# Refining a nanobody against a bacterial HNH domain protein

The target is a bacterial HNH domain-containing protein, possibly a single domain of it. The site is largely helical, with a loop alongside, and mixes acidic and basic side chains with hydrophobic ones.

Target sequence: MRIKVDKADQMFSWYVRKRDDHCMRCLSPVGYNLKGQPNTHENSHYFGRRKENTRYDPENCDTLCTACHVTWGSEDREDYRDFKIKQLGEEGFKNLMIRSYLTKKKDRAASYIYAKTLYDSIPSLE

Starting binder, a 123-residue nanobody: QVQLQESGGGLVQAGGSLRLSCTASGRILNVLRSGWFRQAPGKEREFVATVSGRRGRADYADSVKGRFTISRDNAKNTVYLQMNSLKPEDTAVYYCAAAIKPPGSPLLRNLYWGQGTQVTVSS

The two are predicted to dock like this:
Amino acid sequence: MRIKVDKADQMFSWYVRKRDDHCMRCLSPVGYNLKGQPNTHENSHYFGRRKENTRYDPENCDTLCTACHVTWGSEDREDYRDFKIKQLGEEGFKNLMIRSYLTKKKDRAASYIYAKTLYDSIPSLE
Amino acid sequence: QVQLQESGGGLVQAGGSLRLSCTASGRILNVLRSGWFRQAPGKEREFVATVSGRRGRADYADSVKGRFTISRDNAKNTVYLQMNSLKPEDTAVYYCAAAIKPPGSPLLRNLYWGQGTQVTVSS
């Protein structure tokens, strides 16, 4: 049986991309459709998506264009690490790593509500 | 408020060199990433170079690799683009950009752009 794509993941990706408005590596701007929803770039998880405790953690996620997602995701993970440490500080990065190893029971309905709250809280771009 | 100011543009013959500077004014707490873009008449703005705010790791568009070098001087809040072996195809308005984390939250990240500086490479 095929499971539909998780709406929590989609909503959180919209939040991350609208929050950032550009690729964190090359600074290329995010594109938006006529409804103001992000329609380019990708949501990148620093600690992987299988780690449920950080899957919808705003500090674990950054906007990258497709090329930079490949670069930071596999070719130059050290530069991605340096960016996260600069962003979060040494202690903040350590705390994110600790959170990524904590177990969390999946609750995608709660995750969706959380993601939508974050998305709706972003001021309109002008 | 952060403002970015480019300088160093001008007219140069093919094969020549220019050094662009981008100085940030105002209170700057944390520059996450800096970069240069360019826009030729009738074309879309394109990526030129980026440099990390922590260790200076740089990357370049294929069209400028080996000819351009991006660097930064954190003490002066300045990013440089050294452009060597210039070609007429490099003629464009060059824009600097910086992603800066303001105080108050690790999640805030504002993107700032300079006004642009013209580089014209004559044959």
């Amino acid at each position: 049986m095929r499971i539909k794509v998780d709406k929590a993941d989609q909503m959180f990706s919209w939040y991350v991309r609208k929050r950032d408005d550009h690729c964190m590596r090359c600074l290329s701007p995010v594109g938006y459709n006529l409804k103001g929803q992000p329609n380019t770039h990708e949501n990148s998880h620093y600690f992987g998506r299988r780690k449920e405790n950080t899957r919808y953690d705003p500090e674990n996620c950054d906007t990258l264009c497709t090329a930079c997602h490949v670069t930071w995701g596999s070719e130059d993970r050290e530069d991605y690490r340096d960016f996260k440490i600069k962003q979060l500080g040494e202690e903040g990065f350590k705390n994110l790593m600790i959170r990524s190893y904590l177990t969390k029971k999946k609750d995608r309905a709660a995750s969706y509500i959380y993601a939508k709250t974050l998305y709706d809280s972003i001021p309109s771009l002008e | 408020q952060v403002q970015l100011q480019e300088s160093g543009g001008g007219l140069v013959q093919a094969g020549g060199s220019l050094r662009l500077s981008c100085t940030a004014s105002g209170r700057i707490l944390n520059v996450l990433r800096s970069g240069w873009f360019r826009q030729a008449p009738g074309k879309e703005r394109e990526f030129v170079a980026t440099v990390s705010g922590r260790r200076g790791r740089a990357d370049y568009a294929d069209s400028v690799k080996g000819r351009f070098t991006i660097s930064r001087d954190n003490a002066k809040n300045t990013v440089y683009l050294q452009m060597n072996s210039l070609k007429p195809e490099d003629t464009a308005v060059y824009y600097c950009a910086a992603a800066i984390k303001p105080p108050g939250s690790p999640l805030l990240r504002n993107l700032y752009w300079g006004q642009g500086t013209q580089v014209t490479v004559s044959s």

Numbering runs sequentially along each chain and follows no antibody scheme. All structures and outcomes here come from computation rather than experiment. Each trial is built on, and compared with, the best design so far, which I call the parent.

## Trial 1: Leu29Glu

I'd call Leu29Glu a winner for predicted binding, and it is carried forward. Neither side chain at this CDR1 position keeps a consistent contact with the target, so the effect is presumably indirect. Elsewhere, binder Pro106, Leu108 and Arg109 gain hydrogen bonds to target Gln87, while other contacts lapse, including binder Phe47 against target Cys26.

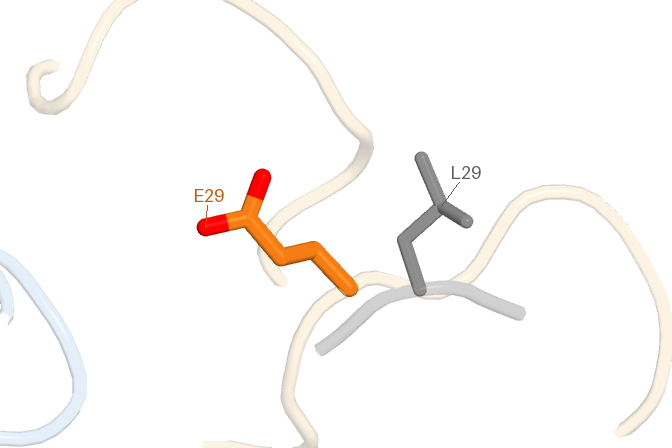
Leu29Glu, with the old side chain gray and the new one orange; target residues, blue in these close-ups, are too distant to appear here. Dashes in these pictures mark polar contacts in a single prediction; only those that persist from model to model count as bonds in the text.

## Trial 2: Arg55Lys

Arg55Lys in the binder's CDR2 leaves predicted binding about as it is, so the parent stays. Arginine lies against target Asp82 and forms a salt bridge with it. Lysine does the same and also pairs with target Glu78, suggesting that either cation suits this acidic patch.

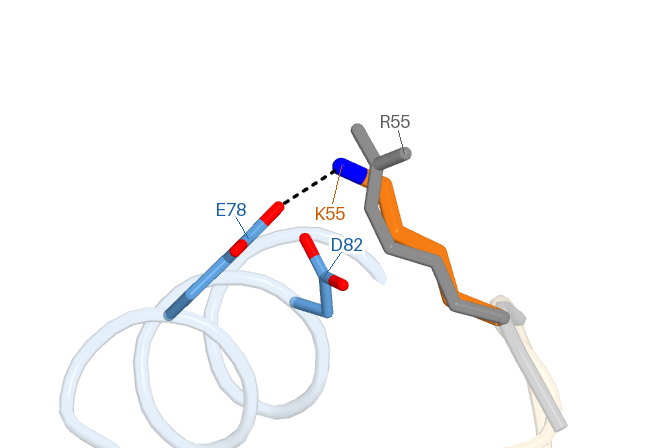
Arg55Lys beside target Glu78 and Asp82.

## Trial 3: Lys101Phe

The Lys101Phe variant is expected to leave the binder far less able to bind, and is dropped. In CDR3, the lysine only grazes target Lys86 and Gln87, whereas the ring rests against Gln87. Hydrogen bonds disappear between binder Asn30 and the target Lys86 backbone, and between the binder Leu108 backbone and target Gln87. The rigid ring may unsettle its neighbours.

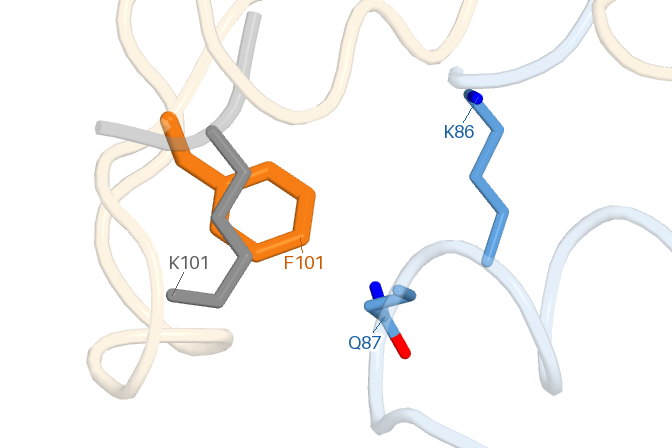
Lys101Phe with target Lys86 and Gln87.

## Trial 4: Arg57Ser

With Arg57Ser in place, the binder is modelled to bind much as before, and the parent is kept. The CDR2 arginine lies along target Asp76 and Asp79, forming a salt bridge with the former. Serine offers a hydrogen bond to Asp76 instead, which seems sufficient here.

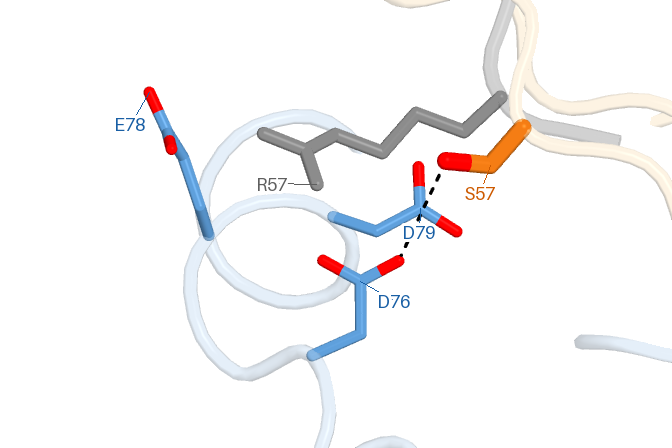
Arg57Ser near target Asp76, Glu78 and Asp79.

## Trial 5: Gly53Ala

In the computational screen, Gly53Ala is predicted to leave binding essentially unchanged, and is not retained. The added methyl group in CDR2 turns a glancing approach to target Lys86 into packing, while the binder Leu108 backbone loses its hydrogen bond to target Gln87. There appears to be room for a methyl, but little reward.

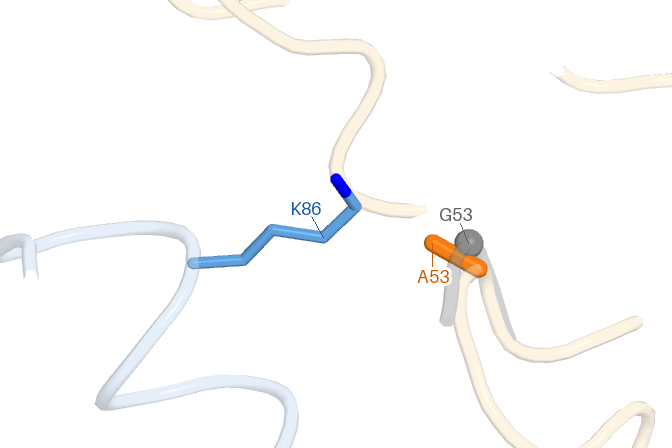
Gly53Ala next to target Lys86.

## Trial 6: Leu32Tyr + Lys101Phe + Leu107Pro

Where Leu32Tyr + Lys101Phe + Leu107Pro is introduced, predicted affinity falls steeply, so the parent stands. In CDR1, Tyr32 gives up leucine's contact with target Gln87, reaching Met24 and hydrogen bonding to His22. In CDR3, Phe101 presses on target Phe83, Lys86 and Gln87, while Pro107 abandons target Pro58 and Glu59. The whole pose shifts. Lys101Phe is already costly alone, but this trial cannot apportion the loss.

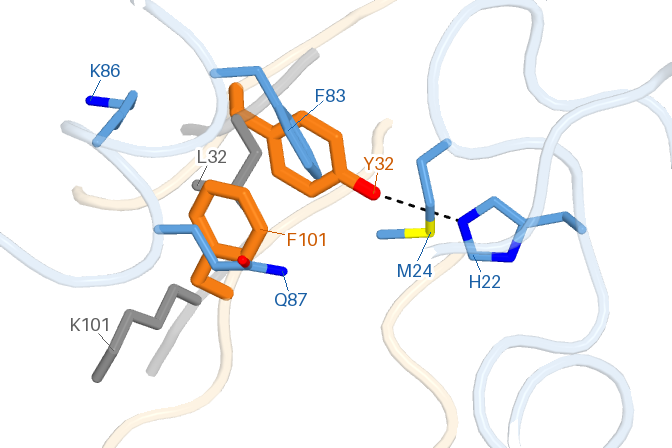
Leu32Tyr and Lys101Phe among target His22, Met24, Phe83, Lys86 and Gln87.

## Trial 7: Ala99Gly

I'd count Ala99Gly as a gain in predicted binding, and it joins the parent. Alanine, at the base of CDR3, just brushes target His22 and Leu27; glycine brushes only Leu27. The binder's framework Phe47 regains its packing against target Cys26. Removing the methyl may let the binder settle more comfortably, though the direct contacts explain little.

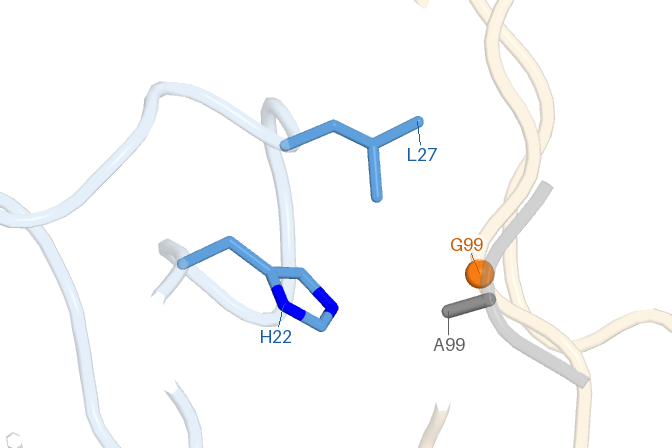
Ala99Gly with target His22 and Leu27.

## Trial 8: Lys101Phe

Lys101Phe, now in the Gly99 parent, greatly weakens computed binding and is discarded. Lysine skims target Gln87, while the ring this time sits against target Met24 and Phe83. Binder Asn30 loses its hydrogen bond to the target Lys86 backbone, and binder Leu32 and Phe47 lose packing. Again, I infer that the ring finds its contacts at the expense of the surrounding fit.

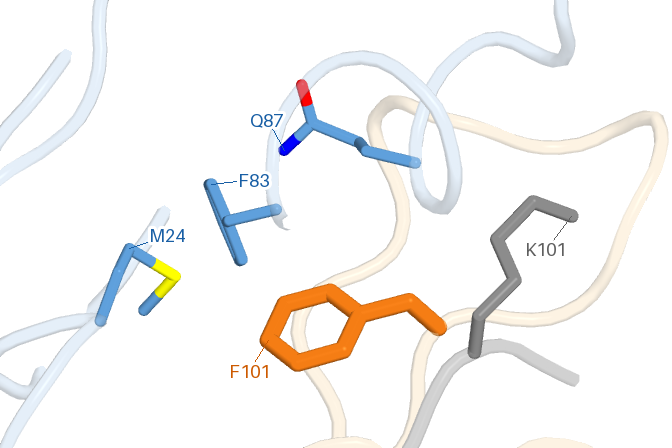
Lys101Phe beside target Met24, Phe83 and Gln87.

## Trial 9: Leu32Tyr

The Leu32Tyr variant is expected to be about as able to bind as the parent, which remains in place. Leucine covers target Phe83, Lys86 and Gln87. The longer tyrosine keeps Phe83, adds target Met24 and hydrogen bonds to target His22. Neighbouring hydrogen bonds to target Lys86 and Gln87 are lost, so this looks like an even trade.

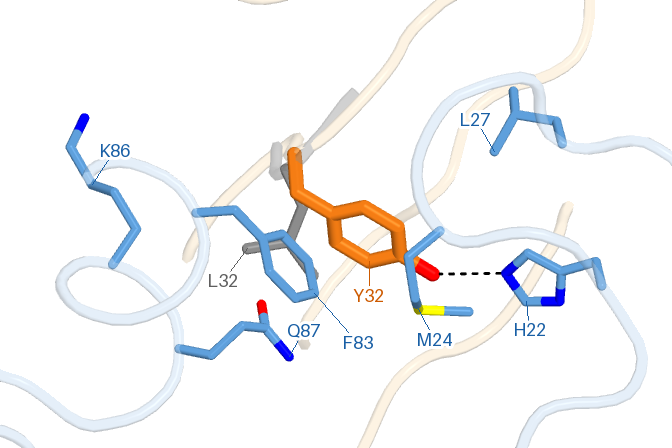
Leu32Tyr among target His22, Met24, Phe83, Lys86 and Gln87.

## Trial 10: Leu107Pro

Once Leu107Pro is made, the binder is predicted to hold the target far more loosely, so leucine stays. Its packing on target Pro58 and Glu59 gives way to a faint contact with target Arg19. The flanking binder residues, Pro106 and Leu108, lose their backbone hydrogen bonds to target Gln87. Proline probably both removes a hydrophobic anchor and distorts this stretch of CDR3.

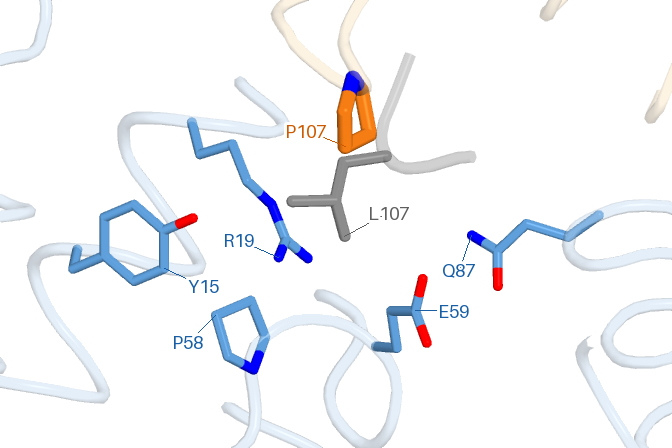
Leu107Pro with target Arg19, Pro58, Glu59 and Gln87.

## Trial 11: Val31Ile + Leu32Tyr + Pro106Arg

In the screen, Val31Ile + Leu32Tyr + Pro106Arg is predicted to strengthen binding, and all three substitutions are carried forward. Binder Val31 grazes target Lys86, whereas Ile31 has no lasting contact. Tyr32 again engages target His22, Met24 and Phe83.

Arg106 preserves proline's backbone hydrogen bond to target Gln87 and its packing on target Leu88, then adds a salt bridge to target Glu59 and a hydrogen bond to the Leu88 backbone. That is an attractive explanation, given that Leu32Tyr alone is neutral, but no variant isolates it.

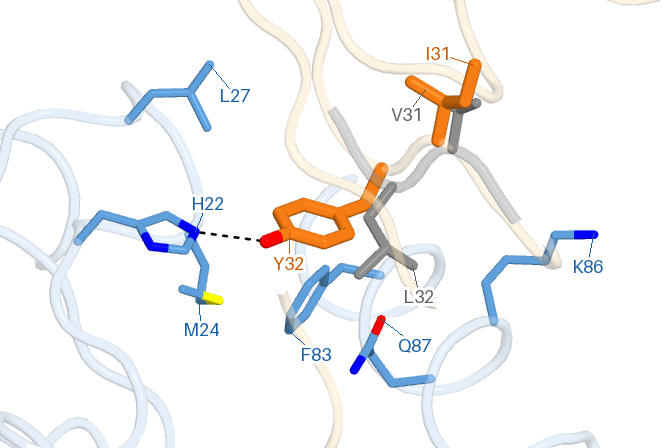
Val31Ile and Leu32Tyr with target His22, Met24, Phe83 and Lys86.

## Trial 12: Leu111Val

With Leu111Val, computed affinity drops sharply, and the substitution is rejected. This CDR3 leucine nestles against target His22 and Leu27. The valine variant yields no reliable model of the complex, so its contacts cannot be read. My guess is that the shorter, beta-branched side chain fails to reach the patch.

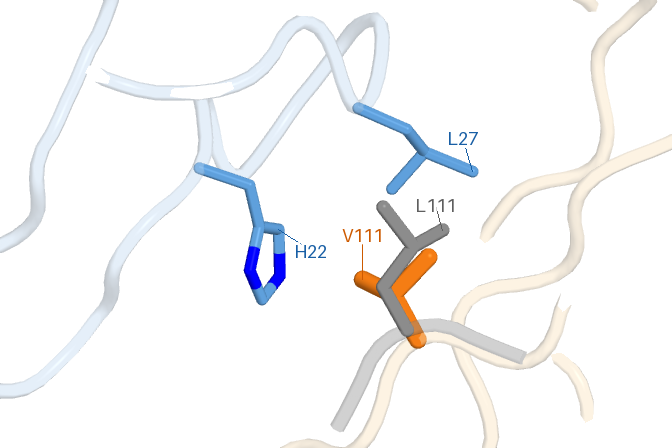
Leu111Val near target His22 and Leu27.

## Trial 13: Arg109Leu

I'd call Arg109Leu a heavy loser for predicted binding, and the parent is unchanged. The CDR3 arginine lies against target Asp20 and Met24 and forms salt bridges with Asp20 and Asp62, despite target Arg19 nearby. Leucine turns to target Phe83 and Gln87 instead. Its hydrophobic contacts apparently cannot make up for leaving those carboxylates without their partner.

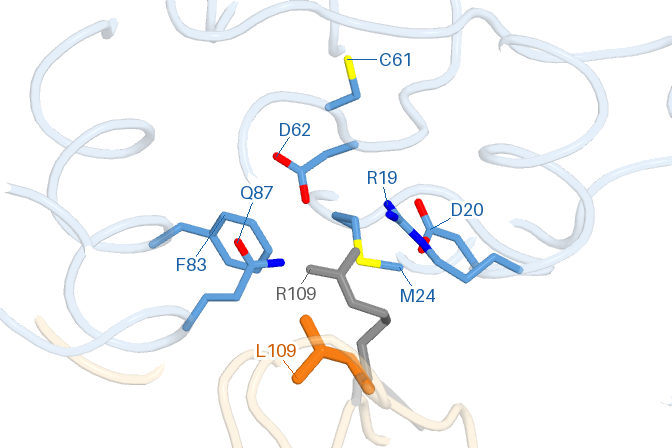
Arg109Leu among target Asp20, Met24, Asp62, Phe83 and Gln87.

## Trial 14: Arg54Thr

Arg54Thr in CDR2 leaves modelled binding roughly where it is, and is not taken up. The salt bridge to target Asp82 becomes a hydrogen bond, with packing retained there and extended to target Lys86. The charge may be dispensable because binder Arg55 also pairs with Asp82.

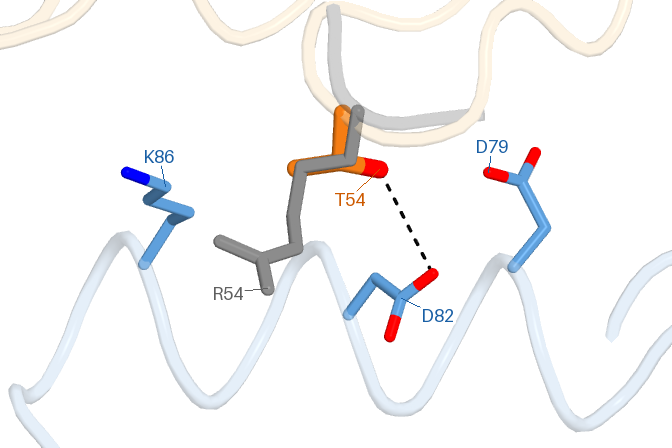
Arg54Thr beside target Asp79, Asp82 and Lys86.

## Trial 15: Arg109Ala

The Arg109Ala variant is expected to be much less able to bind, so arginine remains. Alanine loses the salt bridges to target Asp20 and Asp62 and scarcely reaches target His22 and Met24. As with leucine, hydrogen bonds from binder Ser52 and Arg106 also go. Since both a small and a bulky nonpolar residue fare badly, I infer that this position needs arginine's charge and reach.

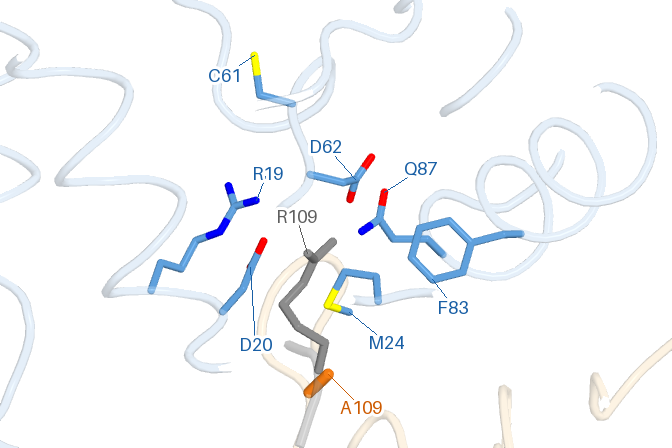
Arg109Ala with target Arg19, Asp20, Met24 and Asp62.

## Trial 16: Ser52Thr + Arg55Ser + Asp59Thr

Once Ser52Thr + Arg55Ser + Asp59Thr is introduced into CDR2, predicted binding becomes far looser, and the set is dropped. Thr52 loses serine's hydrogen bond to target Asp79. Ser55 gives up packing on target Glu78 and the salt bridge to target Asp82. Thr59 replaces a salt bridge to target Arg25 with a hydrogen bond and packing. CDR3 loses contacts too. Thinning several polar interactions together may be too much, but no single substitution can be blamed.

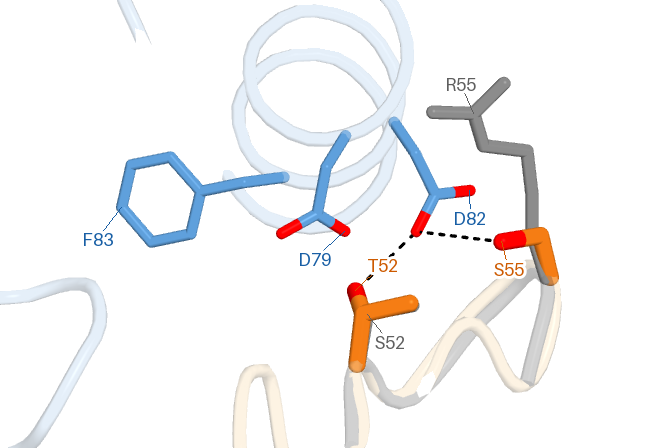
Ser52Thr and Arg55Ser near target Asp79, Asp82 and Phe83, with the old binder superimposed on the new pose.

## Trial 17: Leu111Gln

Where Leu111Gln is made, predicted affinity falls a long way, and the parent is kept. Glutamine still touches target His22, but exchanges packing on target Leu27 for a hydrogen bond to its backbone. Taken with the valine result, this suggests that the patch needs both leucine's length and its nonpolar tip.

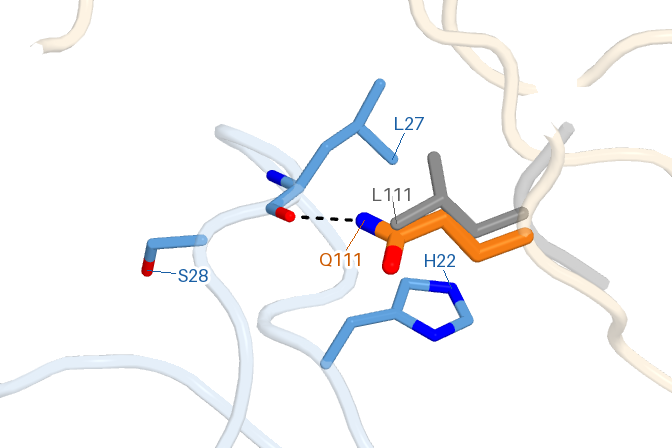
Leu111Gln beside target His22, Leu27 and Ser28.

## The resulting design

The best design comes from trial 11 and carries Leu29Glu + Val31Ile + Leu32Tyr + Ala99Gly + Pro106Arg. It is predicted to bind far better than the starting nanobody, with a confidently modelled interface.

Final sequence: QVQLQESGGGLVQAGGSLRLSCTASGRIENIYRSGWFRQAPGKEREFVATVSGRRGRADYADSVKGRFTISRDNAKNTVYLQMNSLKPEDTAVYYCAAGIKPPGSRLLRNLYWGQGTQVTVSS

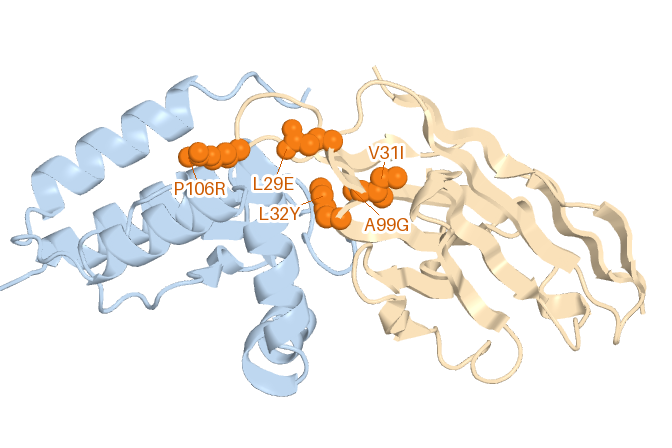
The whole final complex, with the target pale blue, the binder pale orange and side chains that differ from the start as orange spheres.

## What this target wants from a binder

The predictions favour an interface anchored by CDR3. Binder position 109 wants an arginine spanning target Asp20 and Asp62. Position 111 wants a leucine-sized hydrophobe against target His22 and Leu27, and position 107 does well with leucine against target Pro58 and Glu59. Arg106, reaching target Glu59, and Tyr32, reaching target His22, belong to a favoured combination with Ile31, though none has shown a benefit alone. Glu29 and Gly99 each help, apparently indirectly.

CDR2 supplies polar partners for the target's acidic stretch from Asp76 to Asp82 and for target Arg25. It tolerates single substitutions at positions 54, 55 and 57 that retain a salt bridge or hydrogen bond.

The predictions argue against phenylalanine at binder position 101, proline at 107, a nonpolar residue at 109, a shorter or polar one at 111, and weakening several CDR2 contacts at once. They favour keeping the existing fit intact over adding a local contact that disturbs it.